Scientist: The target is toxin Rv0910/MT0934 from Gordonia paraffinivorans.

Target sequence: MAKTSNSIEIGLSPEDTWAGLTDLSRYPEWLVILEGWNGPIPTSAELRKGTKVSSIFDINGFHWKFDWVVEKLDHASHVRLKGKAKAGIKAKLDLGVAPTAKGTEVTFTVDLGGLPLIGPVGKAVAEMVSGDLTKSLQQFREVFE

Starting minibinder: SKEMARLIEKMQAIIEDDDLEAMEEAKKELKEARKERLAQPQTPKIRAEILQLDFMYAAVQLQEKEVRAELQ

In silico complex, binder last:
């Protein structure tokens, strides 16, 4: 299993930060692992528990088609997506916002699972994904600040 | 490397297409590529390539099982 969690502080209100995080049309501008959306995407107003979306992610040199379902969504606080790909690959994405003295802390957690990711392979993938998430959060700040 | 990029593209297609006939040969090819790298000095680059080969082998093997289960 490959789990990583990365955070960054951004000089925006939690509400404005949340608006950016829930605008899936803007994800190609900042999310490094996203090759693209596979099909139509919901607007931020359409996002709720049970909403479905499909993506192509570049993980470990592979382009993985993930089918996502919104598992939990707490407005201006937290959203969780649960995803599946071929070869038994599964993922959970958690994005959260929390107020700080200078603005908002954004936390992005990725948990990749499945039999191909057990042991040393999973550890190596976790390190690679951690670097990509750090870069993605830096890009998010540059795009939305 | 050029060989790793070729293998990645090939295995991605085999998995995405559920190409059961190609999966057995794919596993043999991955084992050979791994064996060649085990015979080399174990630099960080070679170790990373071995891990990537192990990932591809496990992914092909698991998708093969899923496709066979769907055929029953």
């Amino acid at each position: 299993m490959a789990k990583t969690s990365n955070s960054i502080e951004i000089g925006l209100s939690p509400e404005d930060t949340w608006a950016g995080l829930t605008d899936l049309s803007r994800y190609p501008e900042w999310l490094v692992i996203l090759e693209g959306w596979n099909g139509p995407i919901p607007t931020s107003a359409e996002l709720r528990k049970g909403t479905k979306v499909s993506s192509i992610f570049d993980i470990n040199g592979f382009h993985w088609k993930f089918d996502w379902v919104v598992e939990k969504l707490d407005h201006a606080s937290h959203v969780r997506l649960k995803g599946k790909a071929k070869a038994g690959i599964k993922a959970k994405l958690d994005l959260g916002v929390a107020p700080t003295a200078k603005g908002t802390e954004v936390t992005f957690t990725v948990d990749l699972g499945g039999l191909p990711l057990i042991g040393p392979v999973g550890k190596a993938v976790a390190e690679m994904v951690s670097g990509d998430l750090t870069k993605s959060l830096q890009q998010f700040r540059e795009v939305f600040e | 490397s050029k060989e790793m990029a070729r293998l990645i593209e090939k295995m991605q297609a085999i998995i995405e297409d559920d190409d059961l006939e190609a999966m057995e040969e794919a596993k043999k090819e991955l084992k050979e590529a791994r064996k060649e790298r085990l015979a080399q000095p174990q630099t960080p680059k070679i170790r990373a390539e071995i891990l990537q080969l192990d990932f591809m082998y496990a992914a092909v093997q698991l998708q093969e099982k899923e496709v066979r289960a769907e055929l029953q």

Colleague: All the structures and binding outcomes here are computed predictions, not laboratory measurements.

Scientist: With the starting binder as the reference, would F55N/A58P be preferred for engaging the target?

Colleague: No, the reference is predicted to bind far better. Its Phe55, in helix 3, lies against target Phe62, Trp64, Pro116, Leu117 and Val121, and its Ala58 meets Pro116. The new design has no reliable pose. Asparagine removes a hydrophobic ring and proline can disrupt a helix, so either could be responsible.

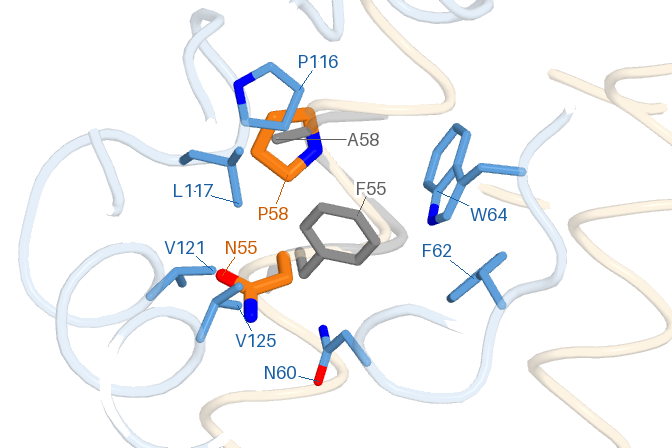
F55N/A58P laid onto the reference pose near target Phe62, Trp64 and Pro116, with old side chains gray, new ones orange and target residues blue. The close-ups each come from a single predicted structure, whose polar contacts are dashed; some don't hold up in repeat predictions, and the text doesn't count them.

Scientist: What does I8F/D17E/A58M/L62A do to binding?

Colleague: Nothing notable; predicted binding holds steady and the reference stays. In binder helix 1, Phe8 keeps target Phe62 and adds Gly61, while Glu17 loses a faint touch on Lys86. In helix 3, Met58 still meets target Pro116, and Ala62 gives up Leu115. Individual effects could be cancelling.

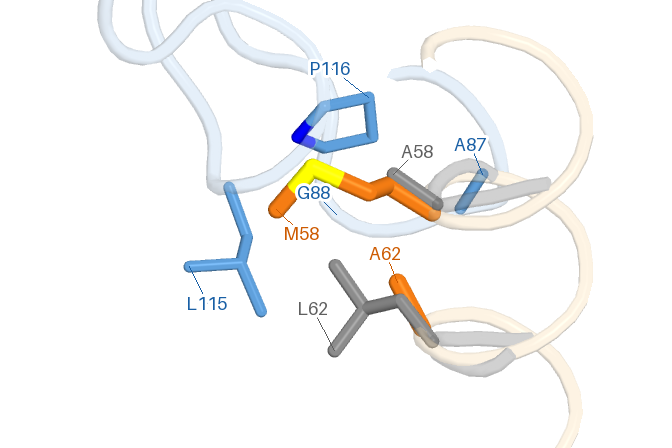
L62A and A58M beside target Ala87, Leu115 and Pro116.

Scientist: If we swap in F55L, does the binder hold on any differently?

Colleague: Yes, its predicted hold is far weaker, with no dependable pose. Leucine is still hydrophobic, which suggests that the patch around target Phe62 and Trp64 needs the size or flat face of an aromatic ring.

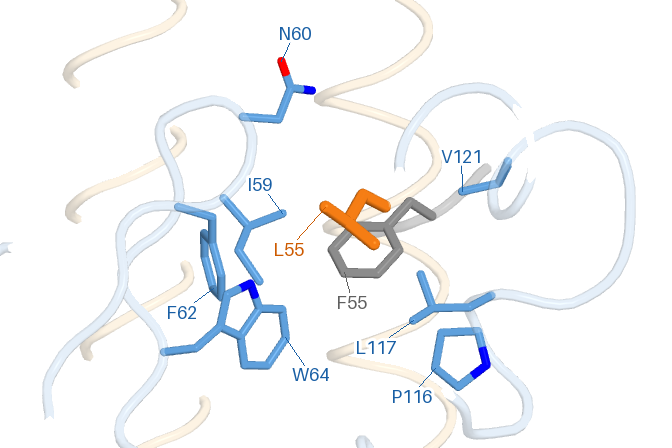
F55L among target Phe62, Trp64, Pro116 and Val121.

Scientist: Give me a call on D18E/F55M/A58E/Q63R: keep, cut, or indifferent?

Colleague: Cut; predicted binding worsens and the pose is uncertain. Besides replacing the binder's Phe55, this alters its loop residue Asp18, which forms a salt bridge with target Lys86, and its Gln63, which hydrogen-bonds to the target's Ala87 backbone. It also puts a charge where Ala58 meets target Pro116. The blame can't be divided.

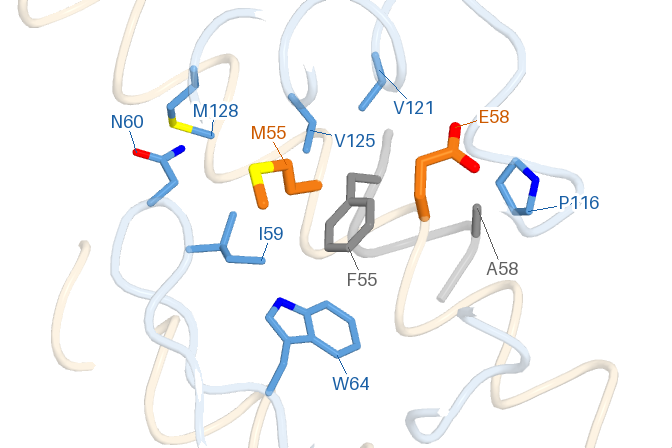
F55M and A58E near target Trp64, Pro116 and Val121.

Scientist: Would A59L be preferred over the reference?

Colleague: No, the reference is expected to bind better. Binder Ala59, in helix 3, only grazes target Trp64, Ala87 and Pro116. Leucine presses against those plus Phe62 and Ile89, so added contact is no guarantee of improvement. It may crowd the interface.

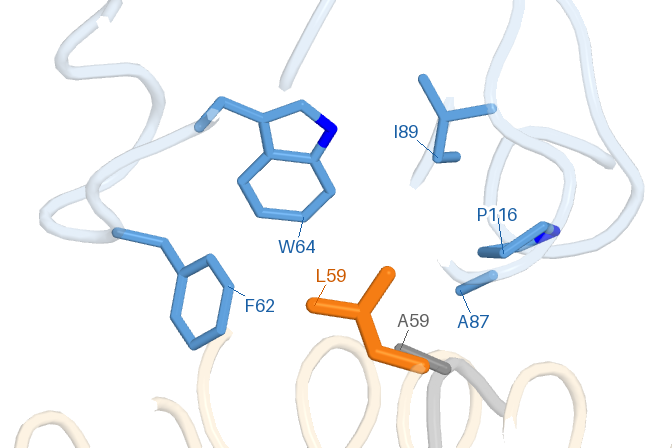
A59L with target Phe62, Trp64, Ala87, Ile89 and Pro116.

Scientist: What does A59V do to binding?

Colleague: Predicted binding is about the same, so alanine stays. Valine rests against target Trp64, Ala87 and Pro116 without reaching Phe62 or Ile89. The site seems to tolerate a little more bulk without rewarding it.

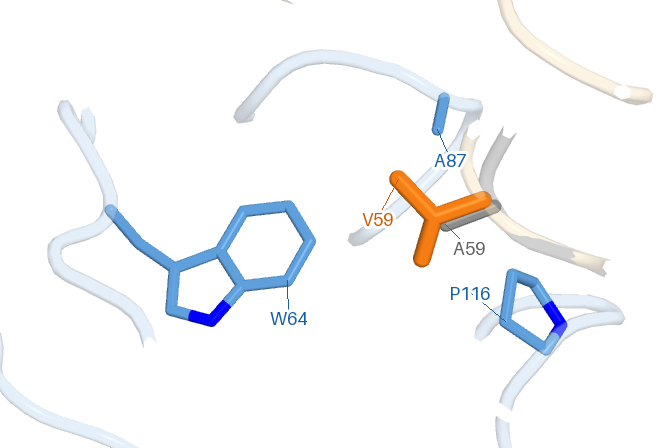
A59V beside target Trp64, Ala87 and Pro116.

Scientist: If we swap in L62A, does the hold change?

Colleague: Yes, it is predicted to hold far better, and this becomes the reference. Binder Leu62 touches target Ala87, Leu115 and Pro116; alanine keeps Ala87 and Pro116. Binder Met11 also loses target Phe62. Lost contacts don't explain a gain, though a smaller side chain may let helix 3 settle more comfortably. The companions of L62A in the earlier combination apparently mask its benefit.

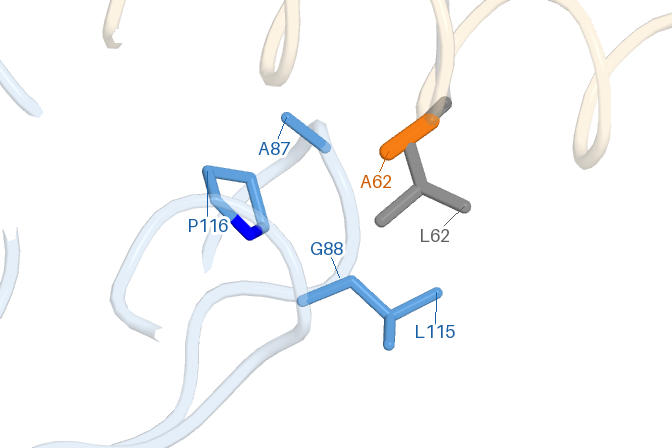
L62A near target Ala87, Leu115 and Pro116.

Scientist: Keep, cut, or indifferent on M56R/A59F?

Colleague: Cut; computed binding is far worse. Binder position 56 trades packing against target Phe62 for a hydrogen bond to the Asn60 backbone, while binder Gln52 loses its own bond there. Position 59 shifts from target Pro116 to Phe62, Lys86, Ala87 and Ile89. Lost methionine packing and crowding are both plausible causes.

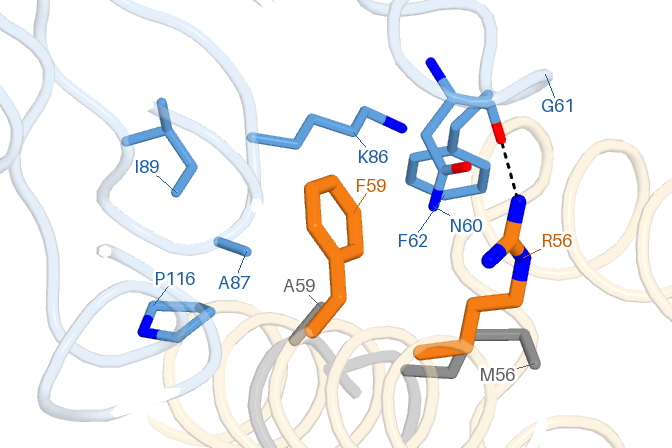
M56R/A59F near target Asn60, Phe62, Lys86 and Ala87.

Scientist: Would Q12F be preferred for engaging the target?

Colleague: No, the reference binds better in the predictions. Binder Gln12, in helix 1, touches target Phe62 and His63 and hydrogen-bonds to the His63 backbone. Phenylalanine meets His63 and Trp64 but cannot make that bond. Bonds from binder Gln52 and Glu66 to the target backbone also disappear, suggesting that the ring poorly replaces these polar links.

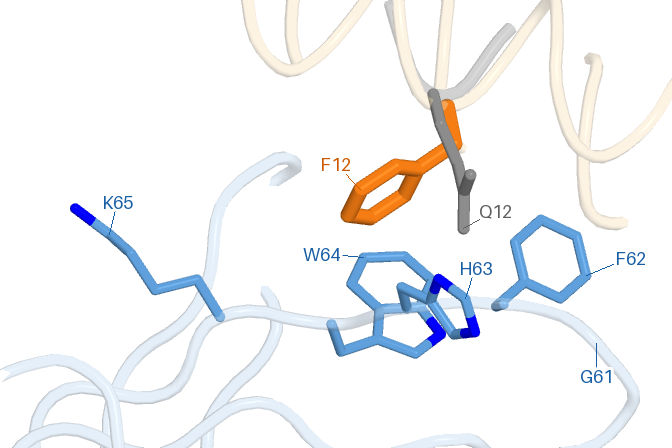
Q12F beside target Phe62, His63 and Trp64.

Scientist: What does A58L do to binding?

Colleague: Nothing notable is predicted, and the reference stands. Either side chain rests on target Pro116, and binder Met11 regains target Phe62 without evident benefit.

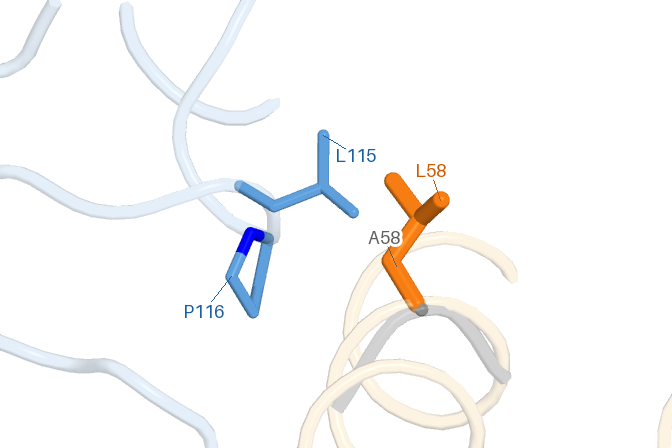
A58L next to target Leu115 and Pro116.

Scientist: With E16D swapped in, does the binder hold on differently?

Colleague: Yes, its modelled hold improves, making this the reference. Binder Glu16, in helix 1, has a salt bridge to target Lys65 and a backbone hydrogen bond with Lys86. The shorter aspartate keeps only the latter, while binder Met11 picks up target Phe62. That contact also appears with A58L, so the contacts leave this gain unexplained.

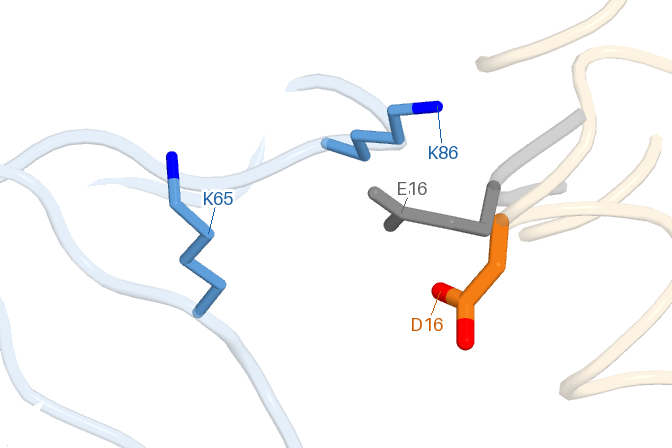
E16D with target Lys65 and Lys86.

Scientist: What's your call on D54E/A58L?

Colleague: Indifferent; predicted binding is flat, so neither carries forward. In helix 3, either acid at position 54 only brushes target Val121, and position 58 stays on target Pro116.

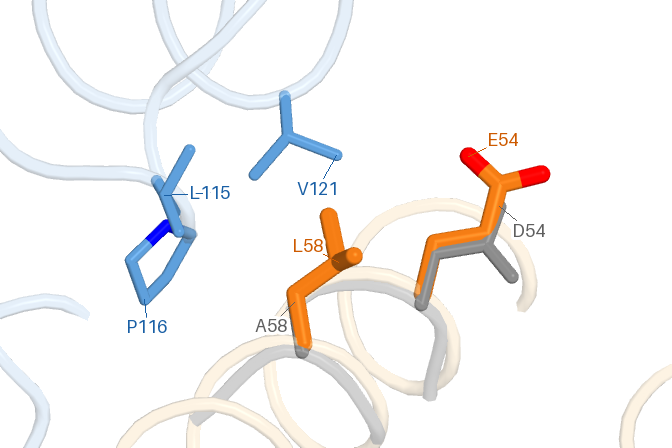
D54E/A58L near target Leu115, Pro116 and Val121.

Scientist: Would F55N alone be preferred over the reference?

Colleague: No, the reference is predicted to bind far better. Binder Phe55 spans target Asn60, Phe62, Trp64, Pro116, Leu117 and Val121, whereas the asparagine design can't be placed with confidence. A small polar group probably cannot cover this mostly hydrophobic patch, even with no proline in the helix nearby.

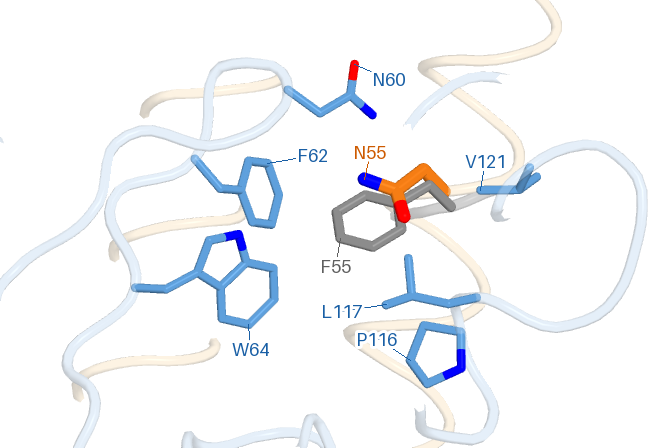
F55N among target Phe62, Trp64, Pro116 and Val121.

Scientist: What does I8L/D17S/A59V/A62L do to binding?

Colleague: It weakens predicted binding. Binder Leu8 adds target Gly61, Ser17 makes no lasting contact, and Val59 meets target Trp64 instead of Pro116. Binder Leu62 again reaches target Leu115 and Pro116. Undoing L62A is the natural suspect, but this design doesn't isolate it.

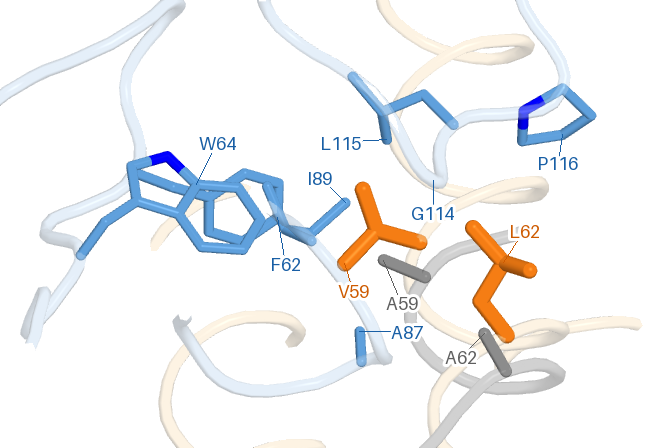
A62L and A59V near target Trp64, Ala87, Leu115 and Pro116.

Scientist: If we swap in E32R/R47K/A58L/A62G, does the hold change?

Colleague: Yes, it is expected to hold better, and all four enter the reference. Binder positions 32, in helix 2, and 47, in helix 3, have no stable target contact before or after. Leu58 adds target Leu115 to Pro116, while Gly62 only skims Ala87, where alanine sits more snugly. Bulk at 58 may complement a smaller 62, but no single substitution can take the credit.

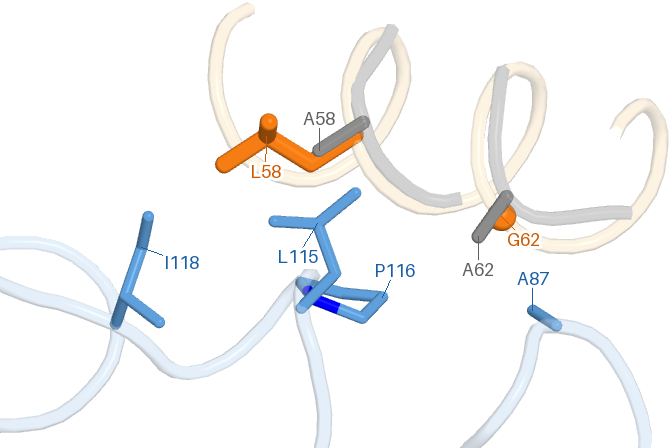
A58L and A62G beside target Ala87, Leu115 and Pro116.

Scientist: Give me a call on I8V.

Colleague: Indifferent; computed binding is level, so isoleucine stays. Both branched side chains touch target Phe62, and the extra carbon seems dispensable.

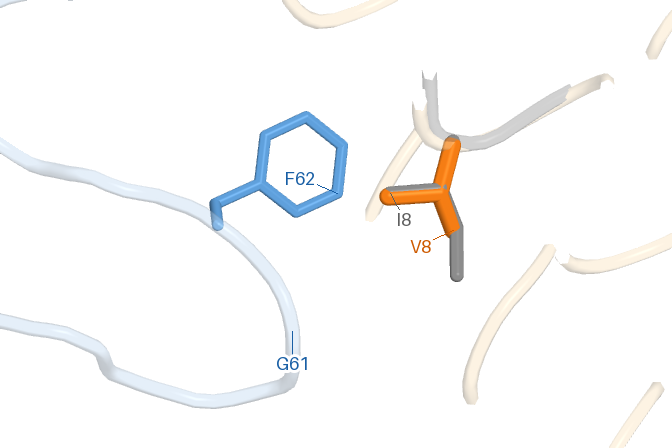
I8V beside target Gly61 and Phe62.

Scientist: Would Q61K/K65L be preferred over the reference?

Colleague: Yes, it is predicted to bind better and becomes the reference. In helix 3, position 61 lies against target Leu115 before and after, and position 65 still only grazes it. Binder Glu66 gains packing against target Gly88. These small shifts don't reveal why the pair helps or which substitution matters.

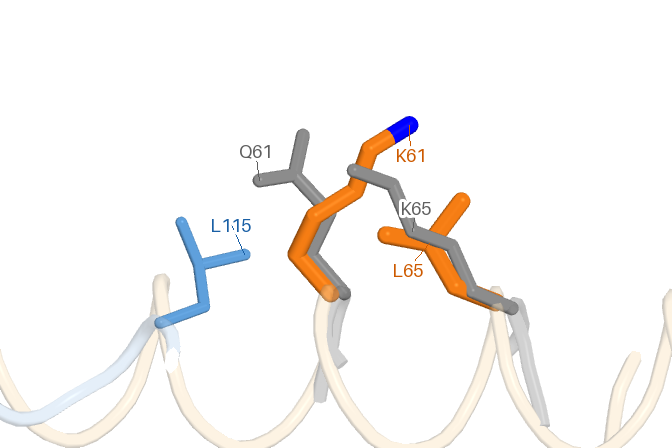
Q61K/K65L next to target Leu115.

Scientist: What does D16S/Q52L do to binding?

Colleague: It weakens modelled binding. Binder Ser16 keeps the backbone hydrogen bond with target Lys86 but lacks aspartate's charge. In helix 3, Leu52 loses glutamine's hydrogen bond to the target's Asn60 backbone and hardly reaches that residue. Either loss could matter.

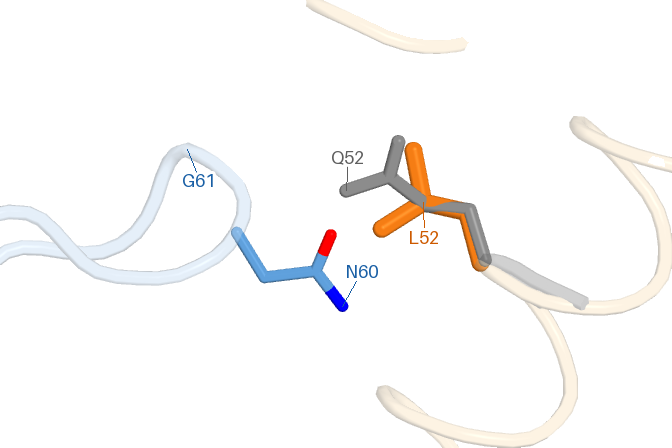
Q52L beside target Asn60 and Gly61.

Scientist: If we swap in M11Y/F55K, does the binder hold on any differently?

Colleague: Yes, its predicted hold is far weaker, and no trustworthy pose emerges. In the reference, binder Met11 and Phe55 both touch target Phe62, with Phe55 covering the wider hydrophobic patch. Burying lysine there is probably costly, though tyrosine may contribute.

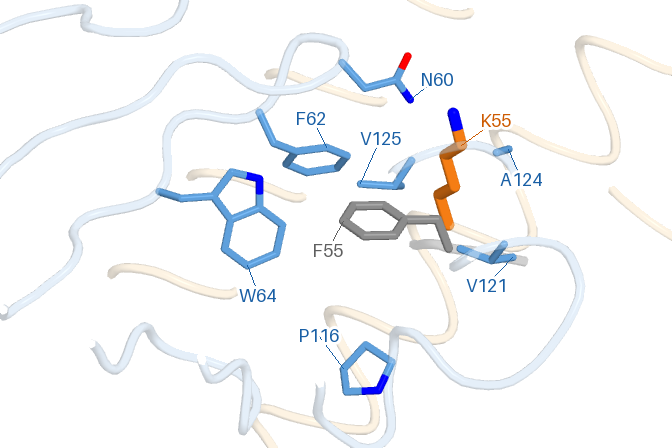
F55K among target Phe62, Trp64, Val121 and Val125.

Scientist: Which design comes out best overall?

Colleague: The one carrying E16D/E32R/R47K/A58L/Q61K/L62G/K65L. It is predicted to bind far better than the start, with a confidently modelled interface.

Its sequence: SKEMARLIEKMQAIIDDDDLEAMEEAKKELKRARKERLAQPQTPKIKAEILQLDFMYLAVKGQELEVRAELQ

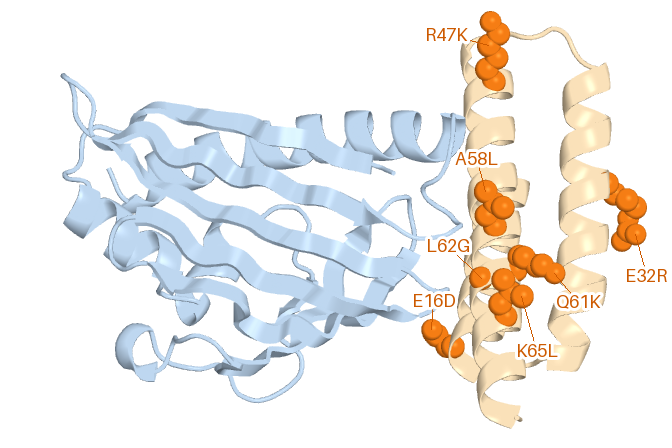
The whole final complex, with the target pale blue, the binder pale orange and side chains that differ from the start as orange spheres.

Scientist: So what does this target want from a binder?

Colleague: The predictions favor phenylalanine at binder position 55, over target Phe62, Trp64, Pro116 and Val121; every design replacing it fares worse. Hydrophobic binder residues surround it, with Ile8, Met11 and Met56 on target Phe62, Leu51 on Pro120 and Val121, and Leu58 on Leu115 and Pro116.

They also favor keeping the polar links. Binder Gln12, Gln52, Gln63 and Glu66 bond to the target backbone at His63, Asn60, Ala87 and Gly88, respectively, although only Gln12 is changed alone. Binder Asp16 and Asp18 engage target Lys86, with aspartate preferred over glutamate at 16.

Along helix 3, they favor alanine or valine at 59, alanine or glycine at 62, and Lys61 with Leu65 as a pair. They argue against bulky side chains at 59 or 62, and against trading a hydrogen-bonding glutamine for a hydrophobic residue.